Designing a nanobody against bacterial ribosomal protein uL6

This site on the large ribosomal subunit protein uL6 poses a mixed chemical problem. A strand offers backbone groups for hydrogen bonding, while the side chains around it interleave greasy surface with both kinds of charge. A binder has to cover the former without stranding the latter. All structures and effects here are computed, with each verdict coming from a prediction and none from an assay.

Target sequence: MSRIGKLPIKLPKDVAVKLKGSDVSIKGKKGELHYTINPGITVKQEEETLVVERSNDSREQKSLHGLTRALLQNMVTGVTEGYTKTLQVIGTGFTAETVGPWLRLNLGYAHDILMEVPEGLEVTATAVSRREQGRLGVQAVIKVTGIDKEDVGKFAAEIRRCRLPENYKGKGIRYEGEYVRIKPGKAGATA

Starting nanobody: QVQLQESGGGLVQAGGSLRLSCAASGQTFSIYVMGWFRQAPGKEREFVALIDLRRGSAYYADSVQGRFTISRDNAETTVYLQMNSLKPEDTAVYYCAAYVRIDPSGWLSPAYWGQGTQVTVSS

Modelled complex:
């Protein structure tokens, strides 16, 4: 019986967890992640689950309890399935390509941009054929992949920041599925 | 501010060799990547080779892998492109590029470009 950790973290068979004091190590087929538990929080492995417990019911401990459970779940997911953020490059003449450990972007500025891909992440950039560009005129698709959810999200955000979507023609870099408001009088897919 | 001066272009028979050089001057201490791009008439500029100046690691386009070698001068901010087994499809204007790291906490590195040097490979 456990009223602590109402939603235990289910461990897939191919995930190994190592608990040593306040240190947690989670290893799966895609890699291994480490986390140090905050004071007052306890993590236990029970059969095929991880259970997160707190030392008391203070507001701080309840917050740390929820955060720790979420982070450990993200780690389990990361080392098994991985995380991917997909970005769309929109704008006539804009390009994206990978070159060695770098992402190279041409976004209509006077200069192109070279971005160093952080250790632990993988980035692909694929040009989109004219037949498949759709109403938005997607020129390229960039995928950021890794086992650390935060690292994937941070780098994807930095790529998007290189040219934020504009509200006239929608040119720029956006997340797949991101809504971008276009001012009246302009539709997407204009030439 | 960085200036790039290219040299070594010219006309060469298919199967021949040519060596390009690119010397950087100005505020060269912030350059961390240098290399070569090329542009044939009616085509977009394409990647040829890049070298990480701190590590010496070199990266090549598939179309030139094994035929071209990028290298650097140990003492100066100068890079070379040795082009062997040249083919007519290698005909292009070759541009030197230098990527400058502006902000240590950021990933953005704008490029500086040379004026280009013509390479023509006759069949």
């Amino acid at each position: 019986m456990s009223r602590i950790g109402k939603l235990p973290i289910k461990l897939p068979k191919d995930v190994a967890v190592k608990l040593k004091g306040s240190d947690v190590s989670i290893k799966g087929k895609k890699g291994e992640l480490h986390y140090t538990i905050n004071p007052g929080i306890t993590v236990k492995q029970e059969e095929e689950t991880l259970v997160v417990e707190r030392s008391n019911d203070s507001r701080e401990q309840k917050s740390l309890h929820g955060l720790t459970r979420a982070l450990l779940q993200n780690m389990v997911t990361g080392v098994t399935e991985g995380y991917t953020k997909t970005l769309q490059v929109i704008g006539t003449g804009f390009t994206a390509e990978t070159v060695g450990p770098w992402l190279r972007l041409n976004l209509g500025y006077a200069h192109d941009i070279l971005m160093e891909v952080p250790e632990g992440l993988e980035v692909t950039a694929t040009a989109v054929s004219r037949r498949e560009q759709g109403r938005l005129g997607v020129q390229a698709v960039i995928k950021v992949t890794g086992i650390d959810k935060e690292d994937v999200g941070k780098f994807a955000a930095e790529i998007r920041r290189c040219r934020l979507p504009e509200n006239y023609k929608g040119k720029g870099i956006r997340y797949e599925g991101e809504y971008v408001r276009i001012k009246p009088g302009k539709a997407g897919a204009t030439a | 501010q960085v200036q790039l001066q290219e040299s070594g272009g010219g006309l060469v028979q298919a199967g021949g060799s040519l060596r390009l050089s690119c010397a950087a001057s100005g505020q060269t201490f912030s350059i961390y990547v240098m290399g070569w791009f090329r542009q044939a008439p009616g085509k977009e500029r394409e990647f040829v080779a890049l070298i990480d100046l701190r590590r010496g690691s070199a990266y090549y386009a598939d179309s030139v892998q094994g035929r071209f070698t990028i290298s650097r001068d140990n003492a100066e901010t100068t890079v070379y492109l040795q082009m062997n087994s040249l083919k007519p499809e290698d005909t292009a204007v070759y541009y030197c590029a230098a990527y400058v790291r502006i902000d240590p906490s950021g990933w953005l590195s704008p490029a500086y470009w040379g004026q280009g040097t013509q390479v023509t490979v006759s069949s």

Numbering runs sequentially along each chain, without an antibody scheme. At the start, the binder's CDR3 lies along target residues H111 to E116, while CDR1 and CDR2 meet target W102. Each mutant is built on the best design so far, the incumbent, and compared with it. Mutations are always in the binder.

1. R to L at position 101 and S to T at 109, both in CDR3. R101 forms a salt bridge with target E116, and S109 pairs backbones with target L114. After these mutations, the binder likely binds as before, so neither is kept. The pose shifts: L101 has no stable partner, and T109 hydrogen bonds to target H111 and the D112 backbone. Gains and losses may cancel.

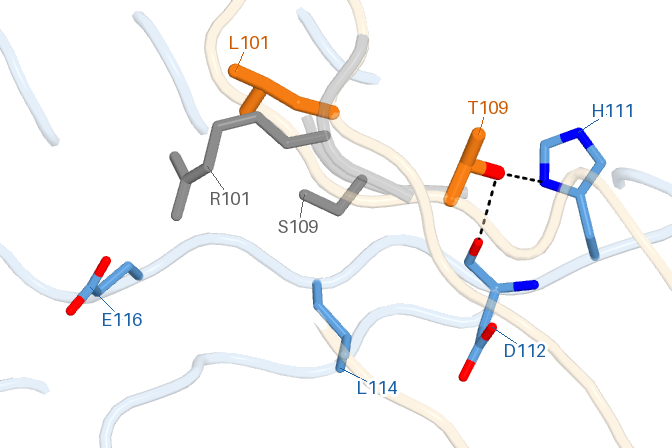
Mutations at binder 101 and 109 near target H111, D112, L114 and E116, with old side chains gray, new ones orange and target residues blue. Throughout, dashed lines are the polar contacts of just the one model drawn; the description keeps to bonds found in a majority of the models.

2. Y to F at position 32 and V to G at 33 in CDR1, with Y to K at 59 in CDR2. Y32 grazes target W102 and L114, V33 rests against both, and Y59 covers target G100, P101 and W102. As a result, much predicted affinity is lost. No reliable pose emerges. Stripping cover from W102 is a plausible cause, though the mutations cannot be separated.

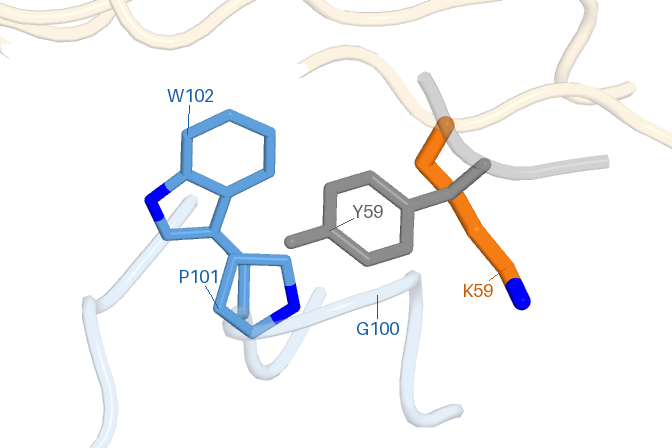
Y to K at binder 59, with target G100, P101 and W102.

3. Y to F at position 99 and A to E at 111, in CDR3. Y99 hydrogen bonds to target D112 and lies against it and L114, while A111 pairs backbones with D112. The expected effect on affinity is strongly detrimental. F99 retains only the L114 contact, and E111 brings negative charge beside D112. The missing hydroxyl and the repulsion could both contribute.

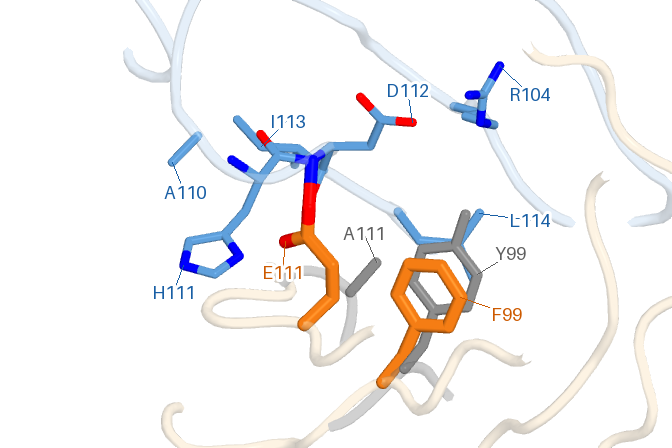
Mutations at binder 99 and 111, with target R104 and A110 through L114.

4. S to M at position 109. The serine touches target L114 and hydrogen bonds to it through the backbone. For this mutant, predicted affinity rises, and it becomes the incumbent. M109 keeps both interactions with no new partner. Its longer, nonpolar side chain probably suits the neighboring leucine better.

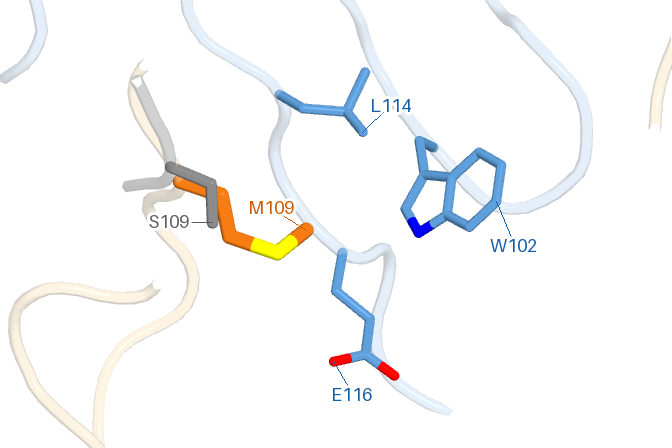
S to M at binder 109, with target W102, L114 and E116.

5. V to L at position 33, Y to S at 99 and L to I at 108. V33 contacts target W102 and L114, Y99 holds target D112 and L114, and L108 in CDR3 meets target I113 and M115. This entry is a large predicted regression from the incumbent. It cannot be placed with confidence, so blaming the lost aromatic ring or either aliphatic swap would be guesswork.

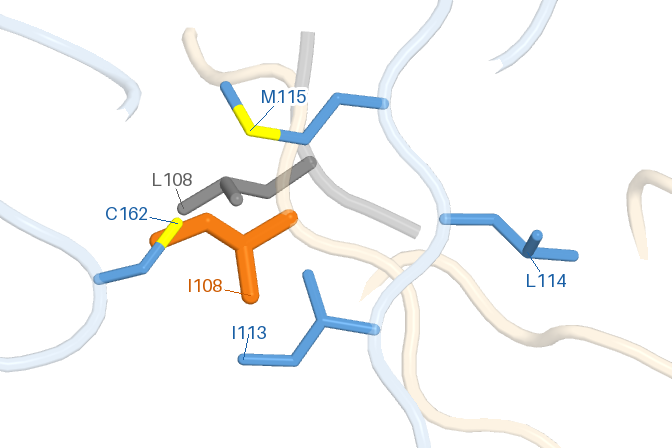
L to I at binder 108, with target I113, L114, M115 and C162.

6. V to N at position 33 and D to M at 52 in CDR2. Both original residues touch target W102, and V33 also reaches L114. After the pair, the binder likely binds far more loosely. The replacements still meet W102, but N33 misses L114, and binder R54 loses a salt bridge to target E116. A polar amide may be poorly suited to this greasy patch.

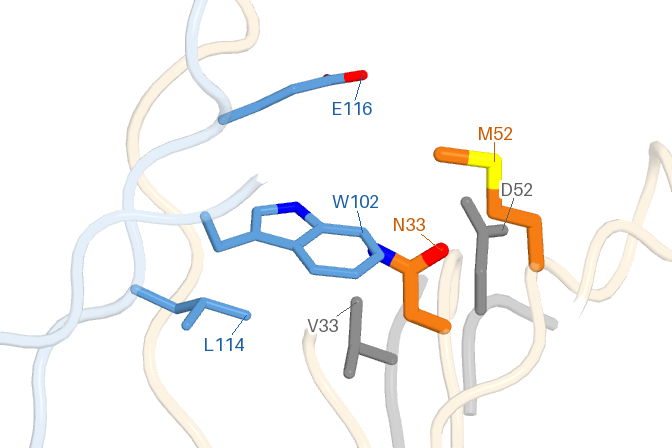
Mutations at binder 33 and 52, with target W102, L114 and E116.

7. R to Q at position 55 in CDR2, Y to L at 59 and Y to F at 99. R55 only brushes target E116, Y59 spans target G100 to W102, and Y99 hydrogen bonds to target D112. As a result, modelled affinity is largely lost, and no dependable pose is found. Giving up a ring at 59 and a hydroxyl at 99 may be too much together.

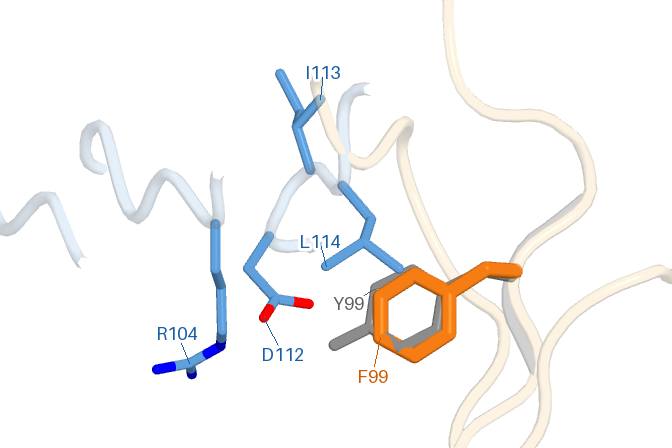
Y to F at binder 99, laid onto the earlier design's pose, with target R104, D112, I113 and L114.

8. G to P at position 106 and P to H at 110, in CDR3. G106 has no consistent target contact, and P110 sits against target H111. The expected effect on affinity is beneficial, so both are carried forward. H110 adds a hydrogen bond to H111, and binder framework W113 now meets target D112, although binder R101 loses its bridge to target E116. P106 stays out of contact but might stiffen the loop. Either mutation could be responsible.

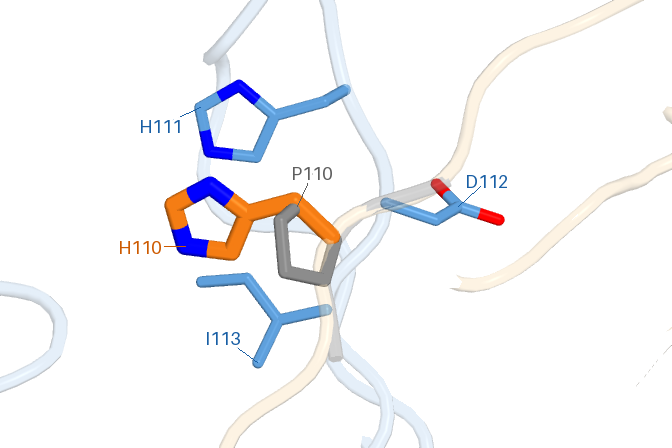
P to H at binder 110, with target H111, D112 and I113.

9. L to I at position 50 in CDR2, Y to H at 59 and W to Q at 107 in CDR3. L50 touches target W102 and L114, and Y59 covers target G100 to W102. W107 nestles against target P118, F155 and E158 while pairing backbones with E116. For this mutant, predicted affinity falls steeply. H59 keeps the same partners and I50 trades L114 for target V99, but Q107 retains only the backbone bond. The lost indole packing is the leading suspect.

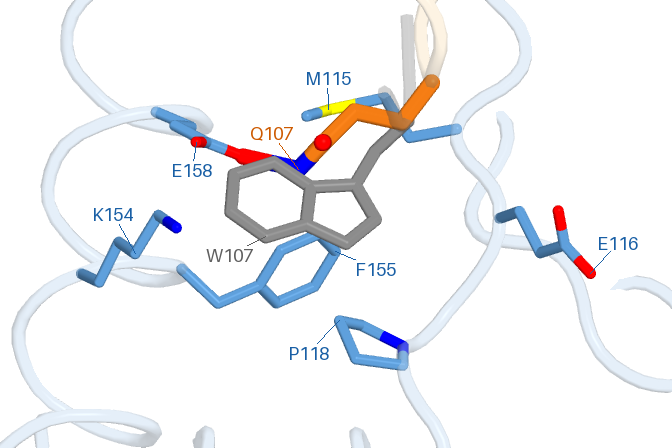
W to Q at binder 107, with target M115, E116, P118, K154, F155 and E158.

10. D to P at position 52, R to K at 55 and A to Y at 111. D52 touches target W102 and lies near the like-charged E116, R55 now bridges to E116, and A111 pairs backbones with target D112. This entry is a large predicted step back. P52 still meets W102, but K55 lets go. Y111 hydrogen bonds to target R104 and D112, yet the backbone pairings at binder 107 and 111 disappear. The new bonds may come at the cost of the loop's fit.

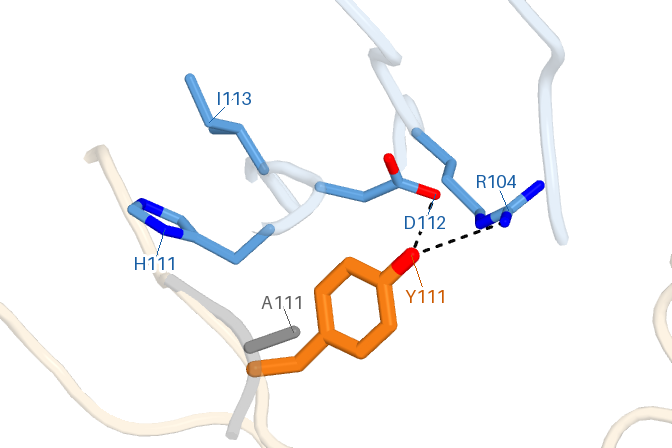
A to Y at binder 111, with target R104, H111, D112 and I113.

11. V to A at position 33 and Y to W at 99. In this incumbent both residues lean on target L114, and V33 also touches W102. After these mutations, the binder likely binds much more loosely. A33 reaches only W102, W99 stays on L114, and binder Y59 slips off W102. Apparently a bigger ring does not make up for a smaller residue at 33.

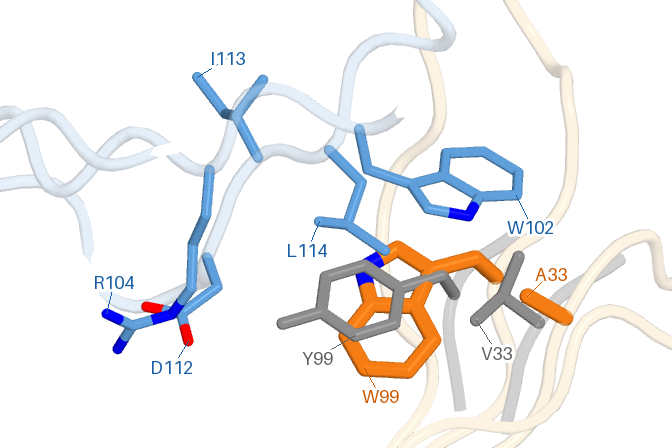
Mutations at binder 33 and 99, with target W102, R104, D112, I113 and L114.

12. I to V at position 102, L to T at 108 and A to G at 111, all in CDR3. I102 has no lasting target contact, L108 now only skims target I113 to M115 and C162, and A111 touches and pairs backbones with target D112. As a result, predicted affinity is gained, and all three join the incumbent. V102 and T108 engage little or not at all. G111 keeps the backbone bond, and binder W113 gains a hydrogen bond to D112. Trimming side chains may let the loop settle, but no single mutation can be credited.

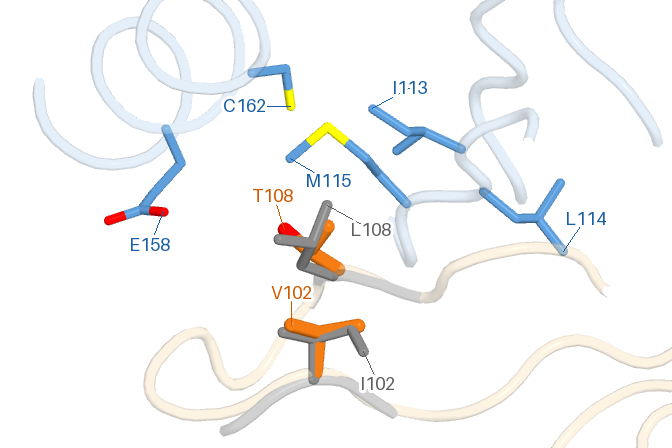
Mutations at binder 102 and 108, with target I113, L114, M115, E158 and C162.

13. Y to L at position 99 and M to F at 109. Y99 hydrogen bonds to target D112, and both residues contact target L114. The expected effect on affinity is severely detrimental, with no trustworthy pose. Leucine cannot supply the hydrogen bond, and a rigid ring at 109 might crowd the strand.

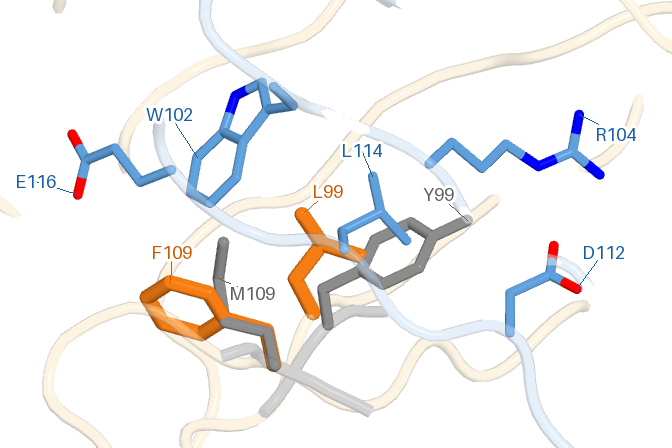
Mutations at binder 99 and 109, with target W102, R104, D112, L114 and E116.

14. Y to R at position 99. The tyrosine rests on target D112 and L114, hydrogen bonding to the former. For this mutant, predicted affinity falls. R99 makes a salt bridge to D112 and keeps L114, but it approaches positive target R104, and binder W113 loses its hold on D112. Repulsion and that lost contact probably outweigh the new bridge.

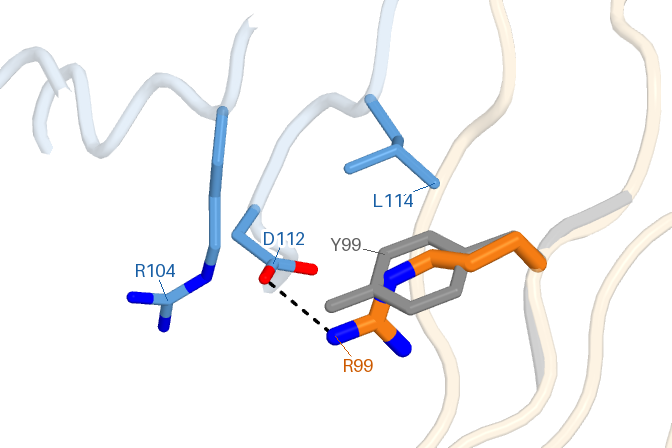
Y to R at binder 99, with target R104, D112 and L114.

15. R to Y at position 55. The arginine forms a salt bridge with target E116. This entry shows no real predicted change, and the incumbent stays. Y55 finds no stable partner, which suggests that the bridge contributes little.

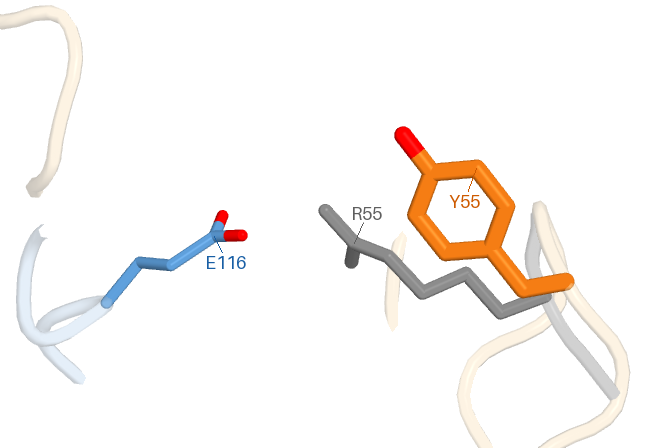
R to Y at binder 55, with target E116.

16. L to D at position 50, Y to W at 99 and W to Y at 107. L50 contacts target W102, Y99 holds target D112 and L114, and W107 lies against target P118, F155 and E158. After these mutations, the binder likely binds far more loosely. Y107 preserves the tryptophan's partners, but D50 hardly reaches the target, and both binder 99 and W113 lose their hydrogen bonds to D112. Those losses, plus a charge beside a nonpolar patch, seem the likelier causes.

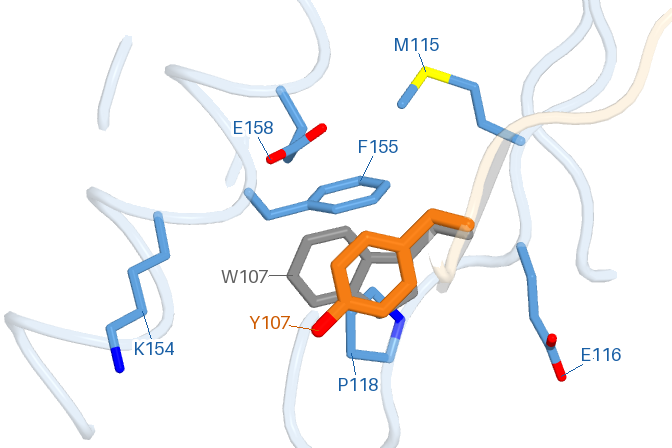
W to Y at binder 107, with target M115, E116, P118, K154, F155 and E158.

17. D to S at position 52. The aspartate rests against target W102. As a result of this mutation, predicted affinity is neither appreciably gained nor lost, and D52 stays. S52 still touches W102, while binder R54 loses its bridge to target E116. Neither that bridge nor the charge at 52 appears essential.

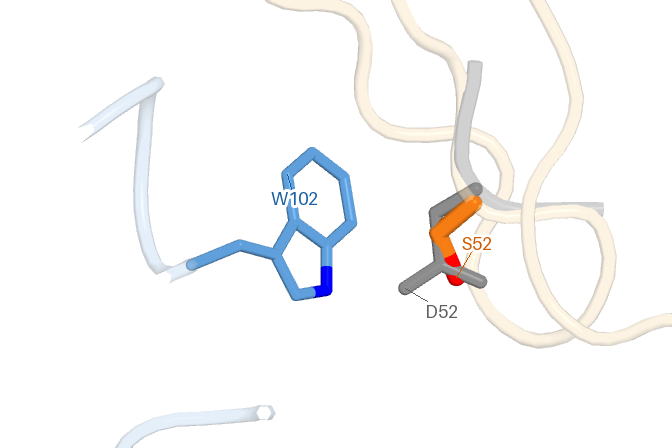
D to S at binder 52, with target W102.

The overall best is mutant 12, which carries V102, P106, T108, M109, H110 and G111. It has a confidently modelled interface and is predicted to bind far better than the starting nanobody.

Final sequence: QVQLQESGGGLVQAGGSLRLSCAASGQTFSIYVMGWFRQAPGKEREFVALIDLRRGSAYYADSVQGRFTISRDNAETTVYLQMNSLKPEDTAVYYCAAYVRVDPSPWTMHGYWGQGTQVTVSS

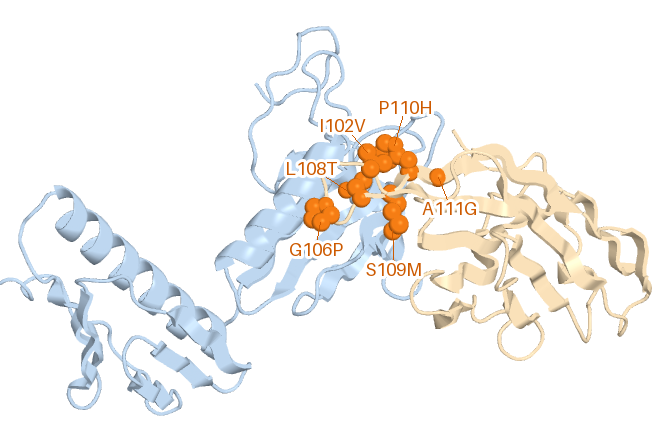
The final complex, with the target pale blue, the binder pale orange and side chains that differ from the start as orange spheres.

The predictions favor a CDR3 that pairs backbones with target D112, L114 and E116 through binder positions 111, 109 and 107. Along that stretch, they favor a small residue at 111, histidine at 110 against target H111, flexible nonpolar methionine at 109, and a large aromatic at 107 against target P118, F155 and E158. Only the gain from methionine is isolated.

Binder Y99 is best left alone, since it combines packing on target L114 with an uncharged hydrogen bond to D112, which binder W113 also holds. Every mutant replacing it fares worse, although only arginine is tested by itself. Around target W102, the predictions favor keeping binder V33, L50 and Y59, on evidence from combined mutations. The binder's salt bridges to target E116 look individually dispensable. The changes to avoid are those that thin the nonpolar cover over target W102 and L114, disturb the backbone pairing, or put like charges beside target D112 or R104.